The target is a glutaredoxin family protein from Solirubrobacterales.

Target sequence: MTSVVTLYGRHGCHLCEEAKTALLEICRRGARFELEEVDIEGDEQLQRTMLELIPVIDVNGRRVCELIFDMDAVLAGLDTVSA

Starting binder sequence: SAPFSYSLEELRYRRDRLESIIEKLIERADAEGPGGKYRRMREKRAEFYEILANMRRALAAGRRDEAQEFLRELVRRLRKALS

Here is the predicted structure of the unmutated complex.
């Protein structure tokens, strides 16, 4: 079973770009997951939910990061599935 | 500007989330010592807590528009401190 990491962001969000780079590096170092990117622009409900908090990262549908990339939180979310 | 007018309940939720995030970032800045990645969070902690307190007072008074203005200012300053 392959985990899914979802990155919610929008165009022009520098913190979102940094989070994506960090996620790709974790993947390059051997973490196994698919990266799903969701642009919240044009989606009123997503903006209502998370505009002030992007980048938002879910691992398999569970929120692990808001605003700041936290590698330990992402890795812990991935480990939960591997059990 | 935000495309939405948030309810008081939505504003309380965002205040709680951002306060928790700010507290964690200040803890990280304290642990890093001077010159760390989150140093501006430590340097500006009084500013962040003042805005949070103002937002809390506006919410307690039911002054929704004022509370939403403090939310916008808080997010702006937080993102600048992290950039």
């Amino acid at each position: 079973m392959t985990s899914v990491v979802t990155l919610y962001g929008r165009h022009g969000c520098h913190l979102c770009e940094e989070a994506k780079t960090a996620l790709l590096e974790i993947c390059r170092r051997g973490a196994r997951f698919e990266l799903e990117e969701v642009d919240i622009e044009g989606d009123e409900q997503l903006q209502r939910t998370m505009l002030e908090l992007i980048p938002v990262i879910d691992v398999n549908g569970r929120r692990v990061c808001e605003l700041i990339f936290d590698m330990d939180a992402v890795l812990a979310g991935l480990d939960t599935v591997s059990a | 500007s935000a495309p939405f007018s948030y309810s008081l309940e939505e504003l309380r939720y965002r205040r709680d989330r951002l306060e928790s995030i700010i507290e964690k970032l200040i803890e990280r800045a304290d642990a890093e010592g001077p010159g760390g990645k989150y140093r501006r969070m430590r340097e500006k902690r009084a500013e962040f807590y003042e805005i949070l307190a103002n937002m809390r007072r506006a919410l307690a008074a039911g002054r929704r528009d004022e509370a939403q203005e403090f939310l916008r200012e808080l997010v702006r300053r937080l993102r600048k401190a992290l950039s």

All structures and binding effects described here are computed predictions, not experimental measurements.

The first candidate carries Arg79Lys, which is predicted to make the binder far inferior to the starting design. Arg79, in the binder's third helix, hydrogen-bonds to the backbone of target Glu52 and Ile54 and rests against Ile54. With lysine, the binder cannot be placed reliably on the target. Charge alone is apparently insufficient: lysine is also positive, but it lacks the flat guanidinium group that lets arginine donate hydrogen bonds across a wider span.

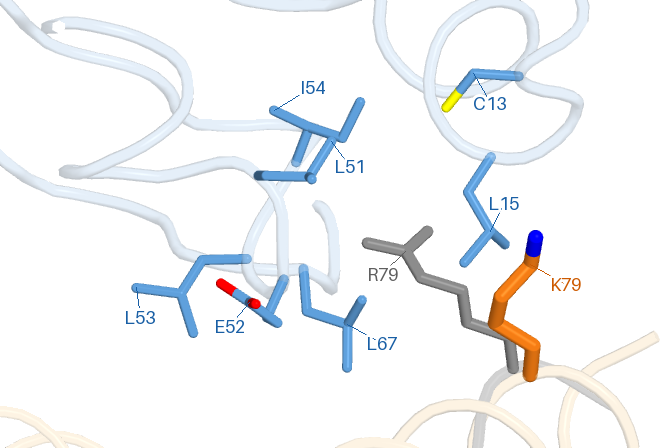
Arg79Lys laid onto the earlier pose near target Glu52, Leu53 and Ile54, with the old side chain gray, the new one orange and target residues blue. The close-ups each come from a single predicted structure, whose polar contacts are dashed; the description keeps to bonds found in a majority of the models.

At the same position, Arg79Gly sharply decreases the binder's predicted affinity. Again no dependable arrangement of the complex emerges. Glycine has no side chain to reach the target backbone, and it also tends to destabilize helices, so both effects may contribute. The starting design stays in place.

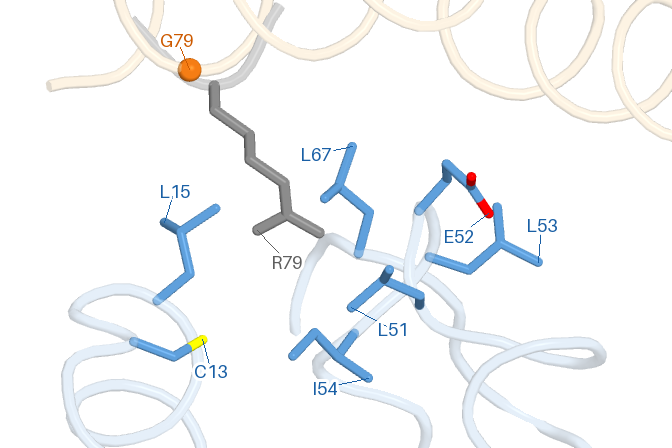
Arg79Gly laid onto the earlier pose near target Glu52, Leu53 and Ile54.

For Arg17His, the model predicts impaired binding. Arg17, in the binder's first helix, forms a salt bridge with Glu66 on a target strand. Histidine is shorter and mostly uncharged, and it only grazes that glutamate. The binder also shifts: its Phe4 trades target Gln47 for Thr49, and its Tyr6 leaves target Glu52 to hydrogen-bond with the Thr49 backbone. The salt bridge may therefore help hold the whole binder in register.

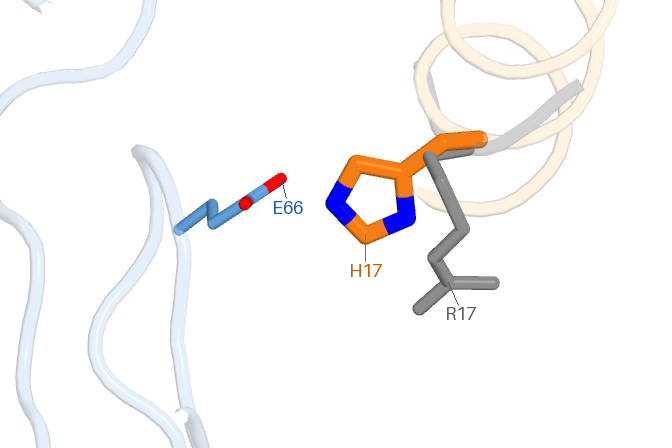
Arg17His and target Glu66, with the old binder laid onto the new pose.

Phe4Leu/Tyr6Ser/Glu10Asp seems, in the prediction, to diminish affinity greatly. In the binder's N-terminal loop, Phe4 lies against target Glu44, Gln47 and Arg48, while Tyr6 lies against Arg48 and Glu52 and hydrogen-bonds to the latter. Glu10, in the first helix, pairs with the charge of Arg48. Each replacement is smaller, and none keeps a lasting contact. Binder Arg14 also loses its hydrogen bond to the Arg48 backbone, and binder Arg28 its salt bridge to target Asp70. This patch seems to need side chains with reach, although the loss cannot be assigned to any one change.

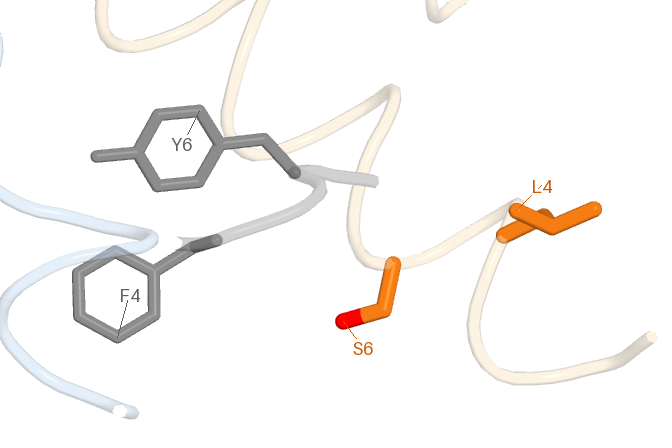
Phe4Leu and Tyr6Ser, with the old binder laid onto the new pose and no target residue close enough to draw.

Ala2Ser renders the binder stickier toward the target in the model, and this candidate becomes the best design so far. Ala2, near the tip of the N-terminal loop, has no lasting contact, whereas serine brushes target Leu51 and Glu52. A small polar side chain is reasonable in such a loop, but so faint a contact does not really explain the gain.

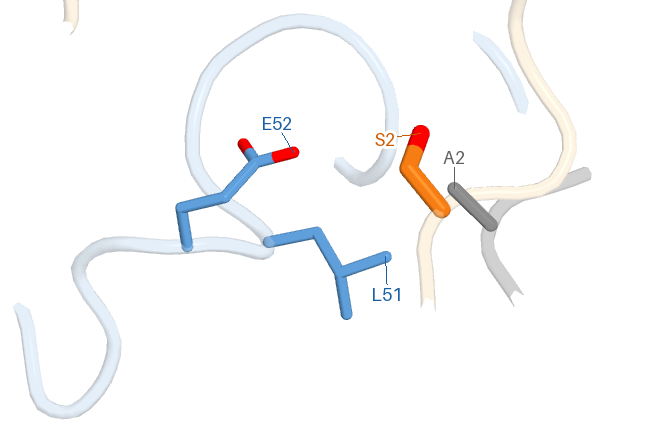
Ala2Ser beside target Leu51 and Glu52.

In terms of predicted binding, Leu18Gln falls far below the best design so far. Leu18, in the binder's first helix, makes a hydrophobic contact with target Leu53. Glutamine only skims Leu53 and Glu52, and its amide is a poor partner for a leucine, which offers no hydrogen bonds from its side chain. Binder Arg17 also comes near the like charge of target Arg63. A new hydrogen bond from binder Tyr6 to the target Arg48 backbone evidently does not compensate.

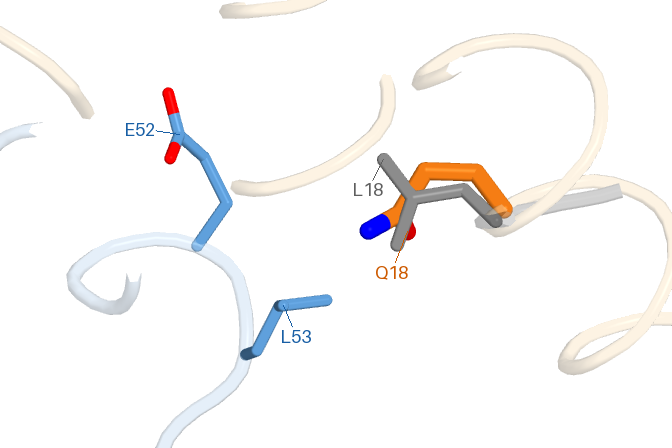
Leu18Gln beside target Glu52 and Leu53.

Within the binder's first helix, Glu9Ala/Arg14Met/Glu27Arg increases predicted affinity, and all three changes are carried forward. Positions 9 and 27 make no consistent contact before or after. Arg14 gives up a hydrogen bond to the backbone of target Arg48 and a salt bridge with Glu52, and methionine instead lies against Glu52. Losing polar contacts does not obviously explain a gain. The flexible methionine may fit well, alanine may steady the helix, or the more positive net charge may suit the acidic target, but this candidate cannot separate those possibilities.

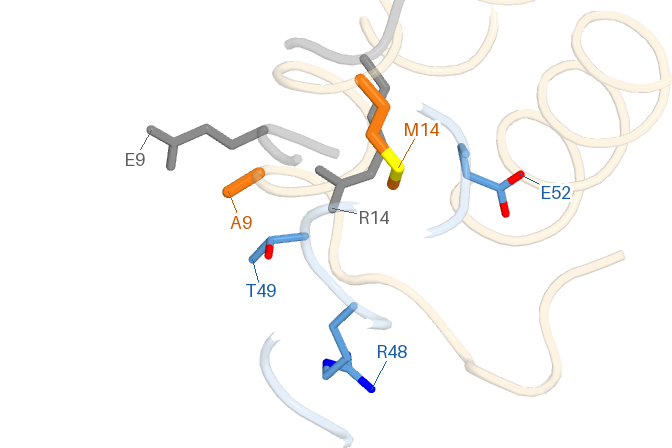
Arg14Met and Glu9Ala, with target Arg48, Thr49 and Glu52.

For Phe4Tyr, the model predicts essentially unaltered binding, and the binder keeps Phe4. Tyrosine sits against the same target residues, Glu44, Gln47 and Arg48, and its hydroxyl allows an added hydrogen bond to Gln47. The ring that both residues share probably does the useful work. An exposed hydrogen bond often adds little, because its partners can already bond to water.

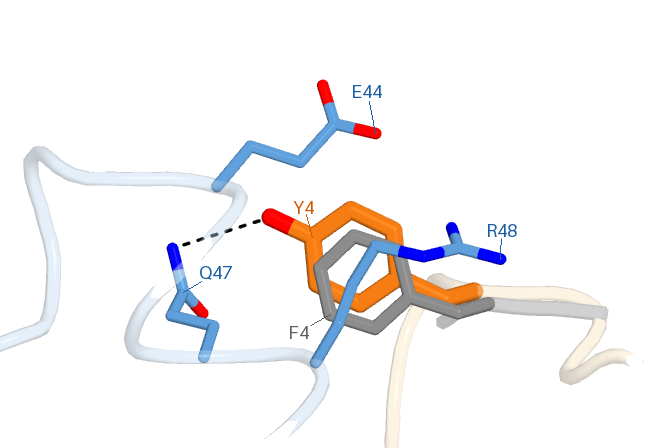
Phe4Tyr beside target Glu44, Gln47 and Arg48.

Tyr6Met/Leu18Phe/Arg28Met seems to leave predicted affinity intact and is not adopted. Methionine at binder position 6 loses the hydrogen bond to target Glu52 and only brushes Arg48. Phe18 keeps the contact with target Leu53 and extends to Glu52. At position 28, a salt bridge with target Asp70 gives way to a nonpolar contact with Ile68. Nearby, binder Met14 moves from Glu52 to Thr49 and Leu53. Gains and losses may cancel, so no single change is shown to be neutral, but position 18 can evidently accommodate a larger hydrophobic residue in this setting.

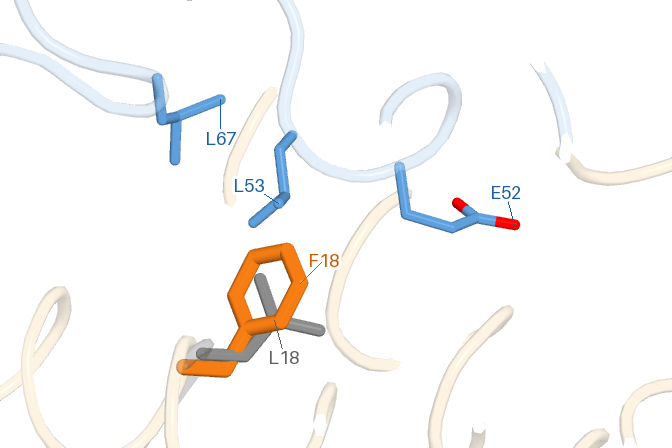
Leu18Phe with target Glu52, Leu53 and Leu67.

Ser2Asp/Lys24His/Leu82Pro leaves the modelled binder less sticky toward the target. Asp2 loses serine's light touch, and His24 replaces a salt bridge to target Asp70 with a hydrogen bond. Leu82, at the end of the binder's third helix, nestles among target Leu15, Leu67 and Ile68, whereas proline reaches only Ile68. Binder Arg79 now leans on Leu15 and Leu67 but loses its hydrogen bond to the target Glu52 backbone. Proline, being compact and disruptive to helices, is a plausible cause, though the other changes may share the cost.

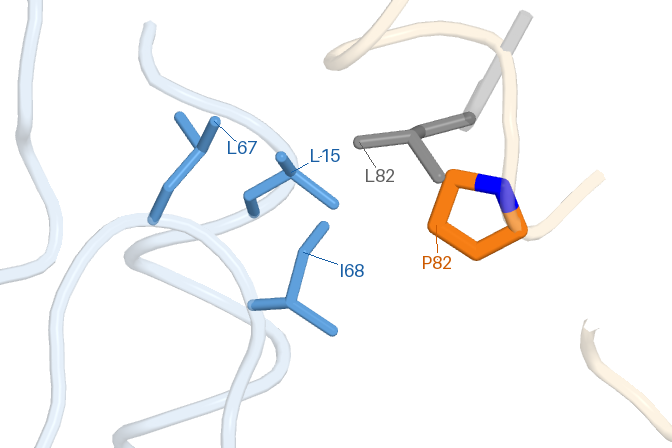
Leu82Pro with target Leu15, Leu67 and Ile68.

In terms of predicted binding, Ser2Lys is on par with the best design so far, so serine stays. Lysine makes no lasting contact, while binder Phe4 gains a contact with target Leu51, and binder Met14 reaches Thr49 and Leu53. Since the serine's touch on Leu51 and Glu52 can go without an apparent penalty, position 2 is unlikely to be an anchor.

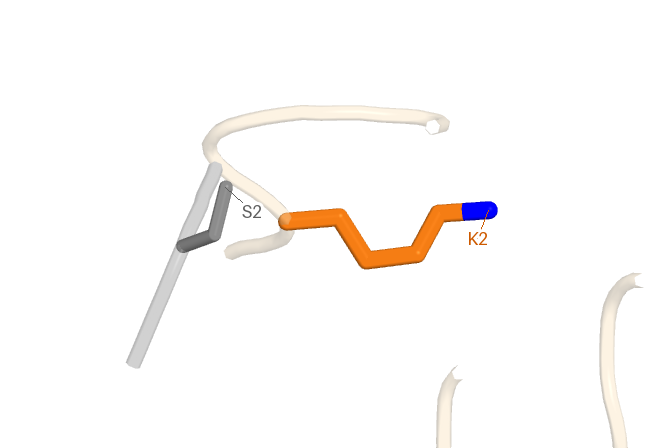
Ser2Lys, with the old binder laid onto the new pose and no target residue near enough to show.

The Arg79Ala change greatly decreases the binder's predicted affinity. Alanine cannot reach the backbone of target Glu52 and Ile54. Binder Tyr6 also loses its hydrogen bond to Glu52, and Leu82 comes away from target Leu15, although Ser2 gains a backbone hydrogen bond to Glu52. Alanine favors helices, so helix destabilization is an unlikely explanation here. Taken with lysine and glycine, it points to arginine's particular hydrogen bonding as what this site needs.

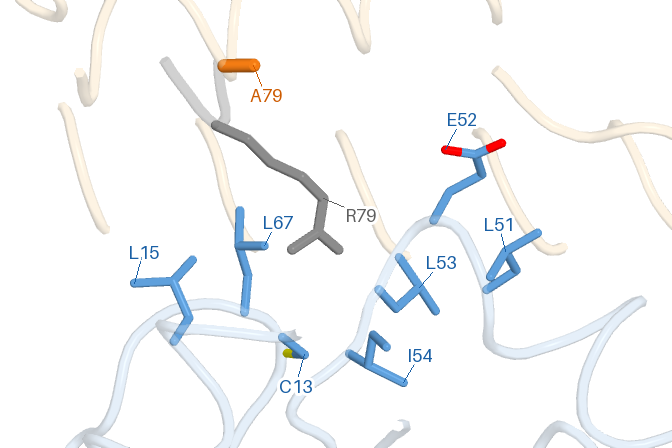
Arg79Ala near target Glu52, Leu53 and Ile54.

For Leu71Phe, the model predicts impaired binding. Leu71, in the binder's third helix, only grazes target Glu52 in the best design so far, and phenylalanine presses against it more fully. Binder Ser2 gains contact with Glu52 too, and Arg79 forms a salt bridge with it. However, Arg79 loses its hydrogen bond to the target Ile54 backbone, Tyr6 loses its bond to Glu52, and Leu82 leaves target Leu15. The larger ring appears to improve its own contact at the expense of more valuable ones.

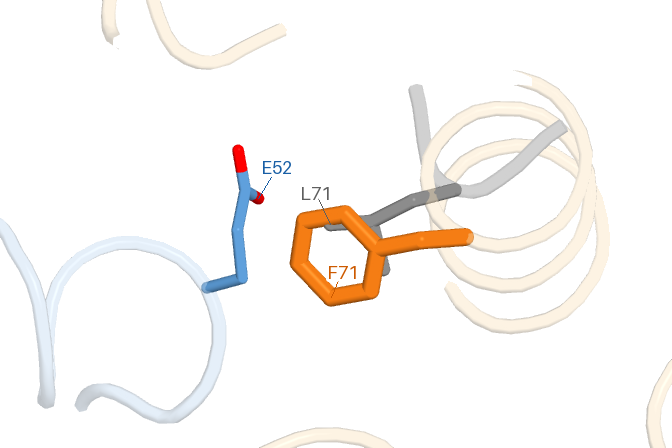
Leu71Phe beside target Glu52.

Val75Arg also seems to diminish affinity in the prediction. Val75, one helical turn before Arg79 in the binder, rests on target Glu52. The new arginine keeps that contact and adds a salt bridge and a hydrogen bond to the Glu52 backbone. Yet Arg79 loses its bonds to the backbone of both Glu52 and Ile54, and binder Leu78 comes off target Leu67. The two arginines probably compete for the same site, whereas the compact valine leaves Arg79 room.

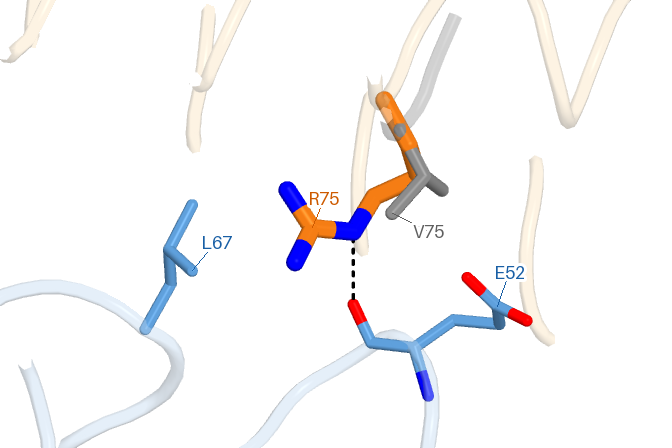
Val75Arg with target Glu52 and Leu67.

Leu78Phe makes the binder less sticky toward the target, according to the model. Either side chain at this third-helix position lies against Leu67 in a target loop, but with phenylalanine, binder Leu82 loses its own contact with Leu67. The rigid ring may crowd a surface that the two leucines share comfortably. Being hydrophobic is apparently not enough here without the matching shape.

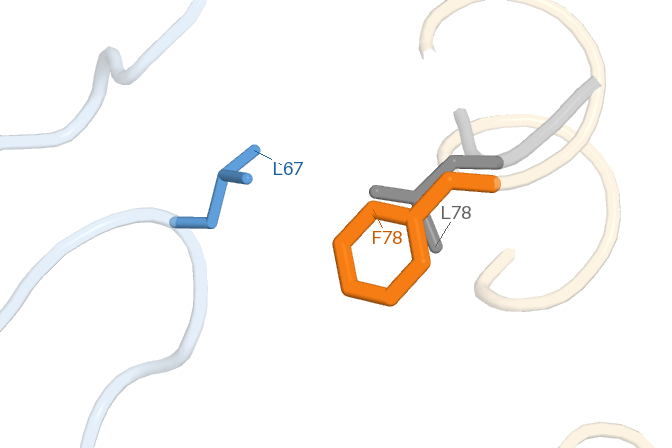
Leu78Phe beside target Leu67.

In terms of predicted binding, Tyr6Phe is inferior to the best design so far. The binder's ring still lies against target Arg48, but without the hydroxyl it cannot hydrogen-bond to Glu52. No other contact changes, which suggests that this bond is useful, perhaps because a charged carboxylate is a strong acceptor. The earlier candidate with Met6 also lacks the bond and holds level, but its accompanying changes may make up the difference.

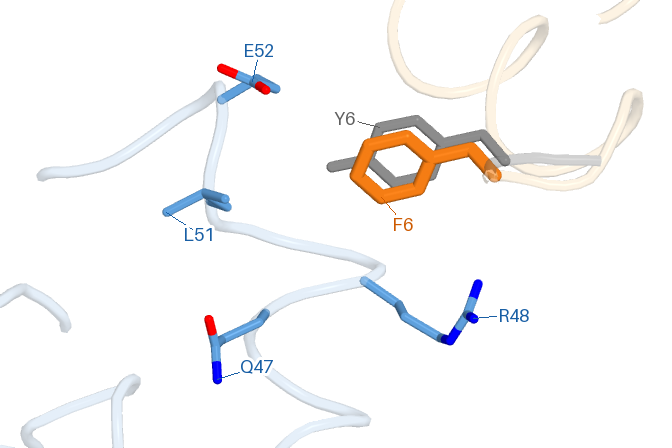
Tyr6Phe with target Gln47, Arg48, Leu51 and Glu52.

Within the binder, Met14Lys increases predicted affinity and is adopted. Like methionine, lysine lays its chain against target Glu52. Its amino group adds a salt bridge to that glutamate and hydrogen bonds to the backbone of Arg48 and Thr49, and binder Leu71 settles more firmly on Glu52. Lysine thus seems to combine methionine's slim fit with polar contacts like those of the original arginine. Lysine and arginine are never compared here in otherwise identical binders, so their order remains uncertain.

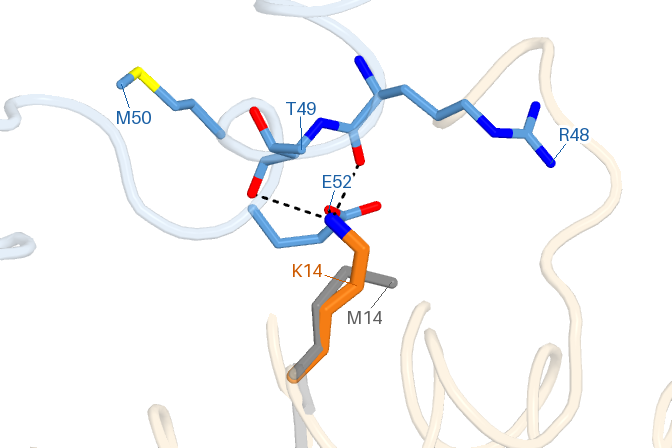
Met14Lys with target Arg48, Thr49, Met50 and Glu52.

This candidate is the best design overall. It differs from the start by Ala2Ser/Glu9Ala/Arg14Lys/Glu27Arg and is predicted to bind far better, with a confidently modelled interface.

Final binder sequence: SSPFSYSLAELRYKRDRLESIIEKLIRRADAEGPGGKYRRMREKRAEFYEILANMRRALAAGRRDEAQEFLRELVRRLRKALS

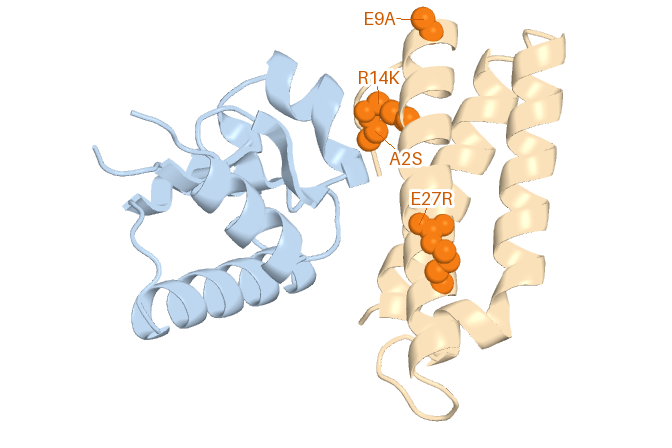
The final complex, with the target pale blue, the binder pale orange and the side chains that differ from the start as orange spheres.

Against this target, the predictions favor a binder that surrounds Glu52 and hydrogen-bonds to the backbone near it. Binder position 79 needs arginine to reach the backbone of target Glu52 and Ile54. Lysine at position 14 suits the Glu52 side chain and the backbone of Arg48 and Thr49, and tyrosine at position 6 serves both Arg48 and Glu52. An aromatic ring at position 4 and glutamate at position 10 complete the contacts around target Arg48, while arginine at position 17 pairs with target Glu66.

The predictions also favor well-fitted hydrophobic side chains: leucine, or possibly phenylalanine, at binder position 18 against target Leu53, leucine at 78 against Leu67, and leucine at 82 among Leu15, Leu67 and Ile68. They disfavor replacing Arg79, placing a polar residue at 18, putting histidine at 17, shrinking positions 4, 6 and 10 together, and probably proline at 82. Extra bulk at positions 71, 75 and 78 is also best avoided, since in these models a larger side chain can keep or add contacts of its own while displacing those of Arg79 or Leu82.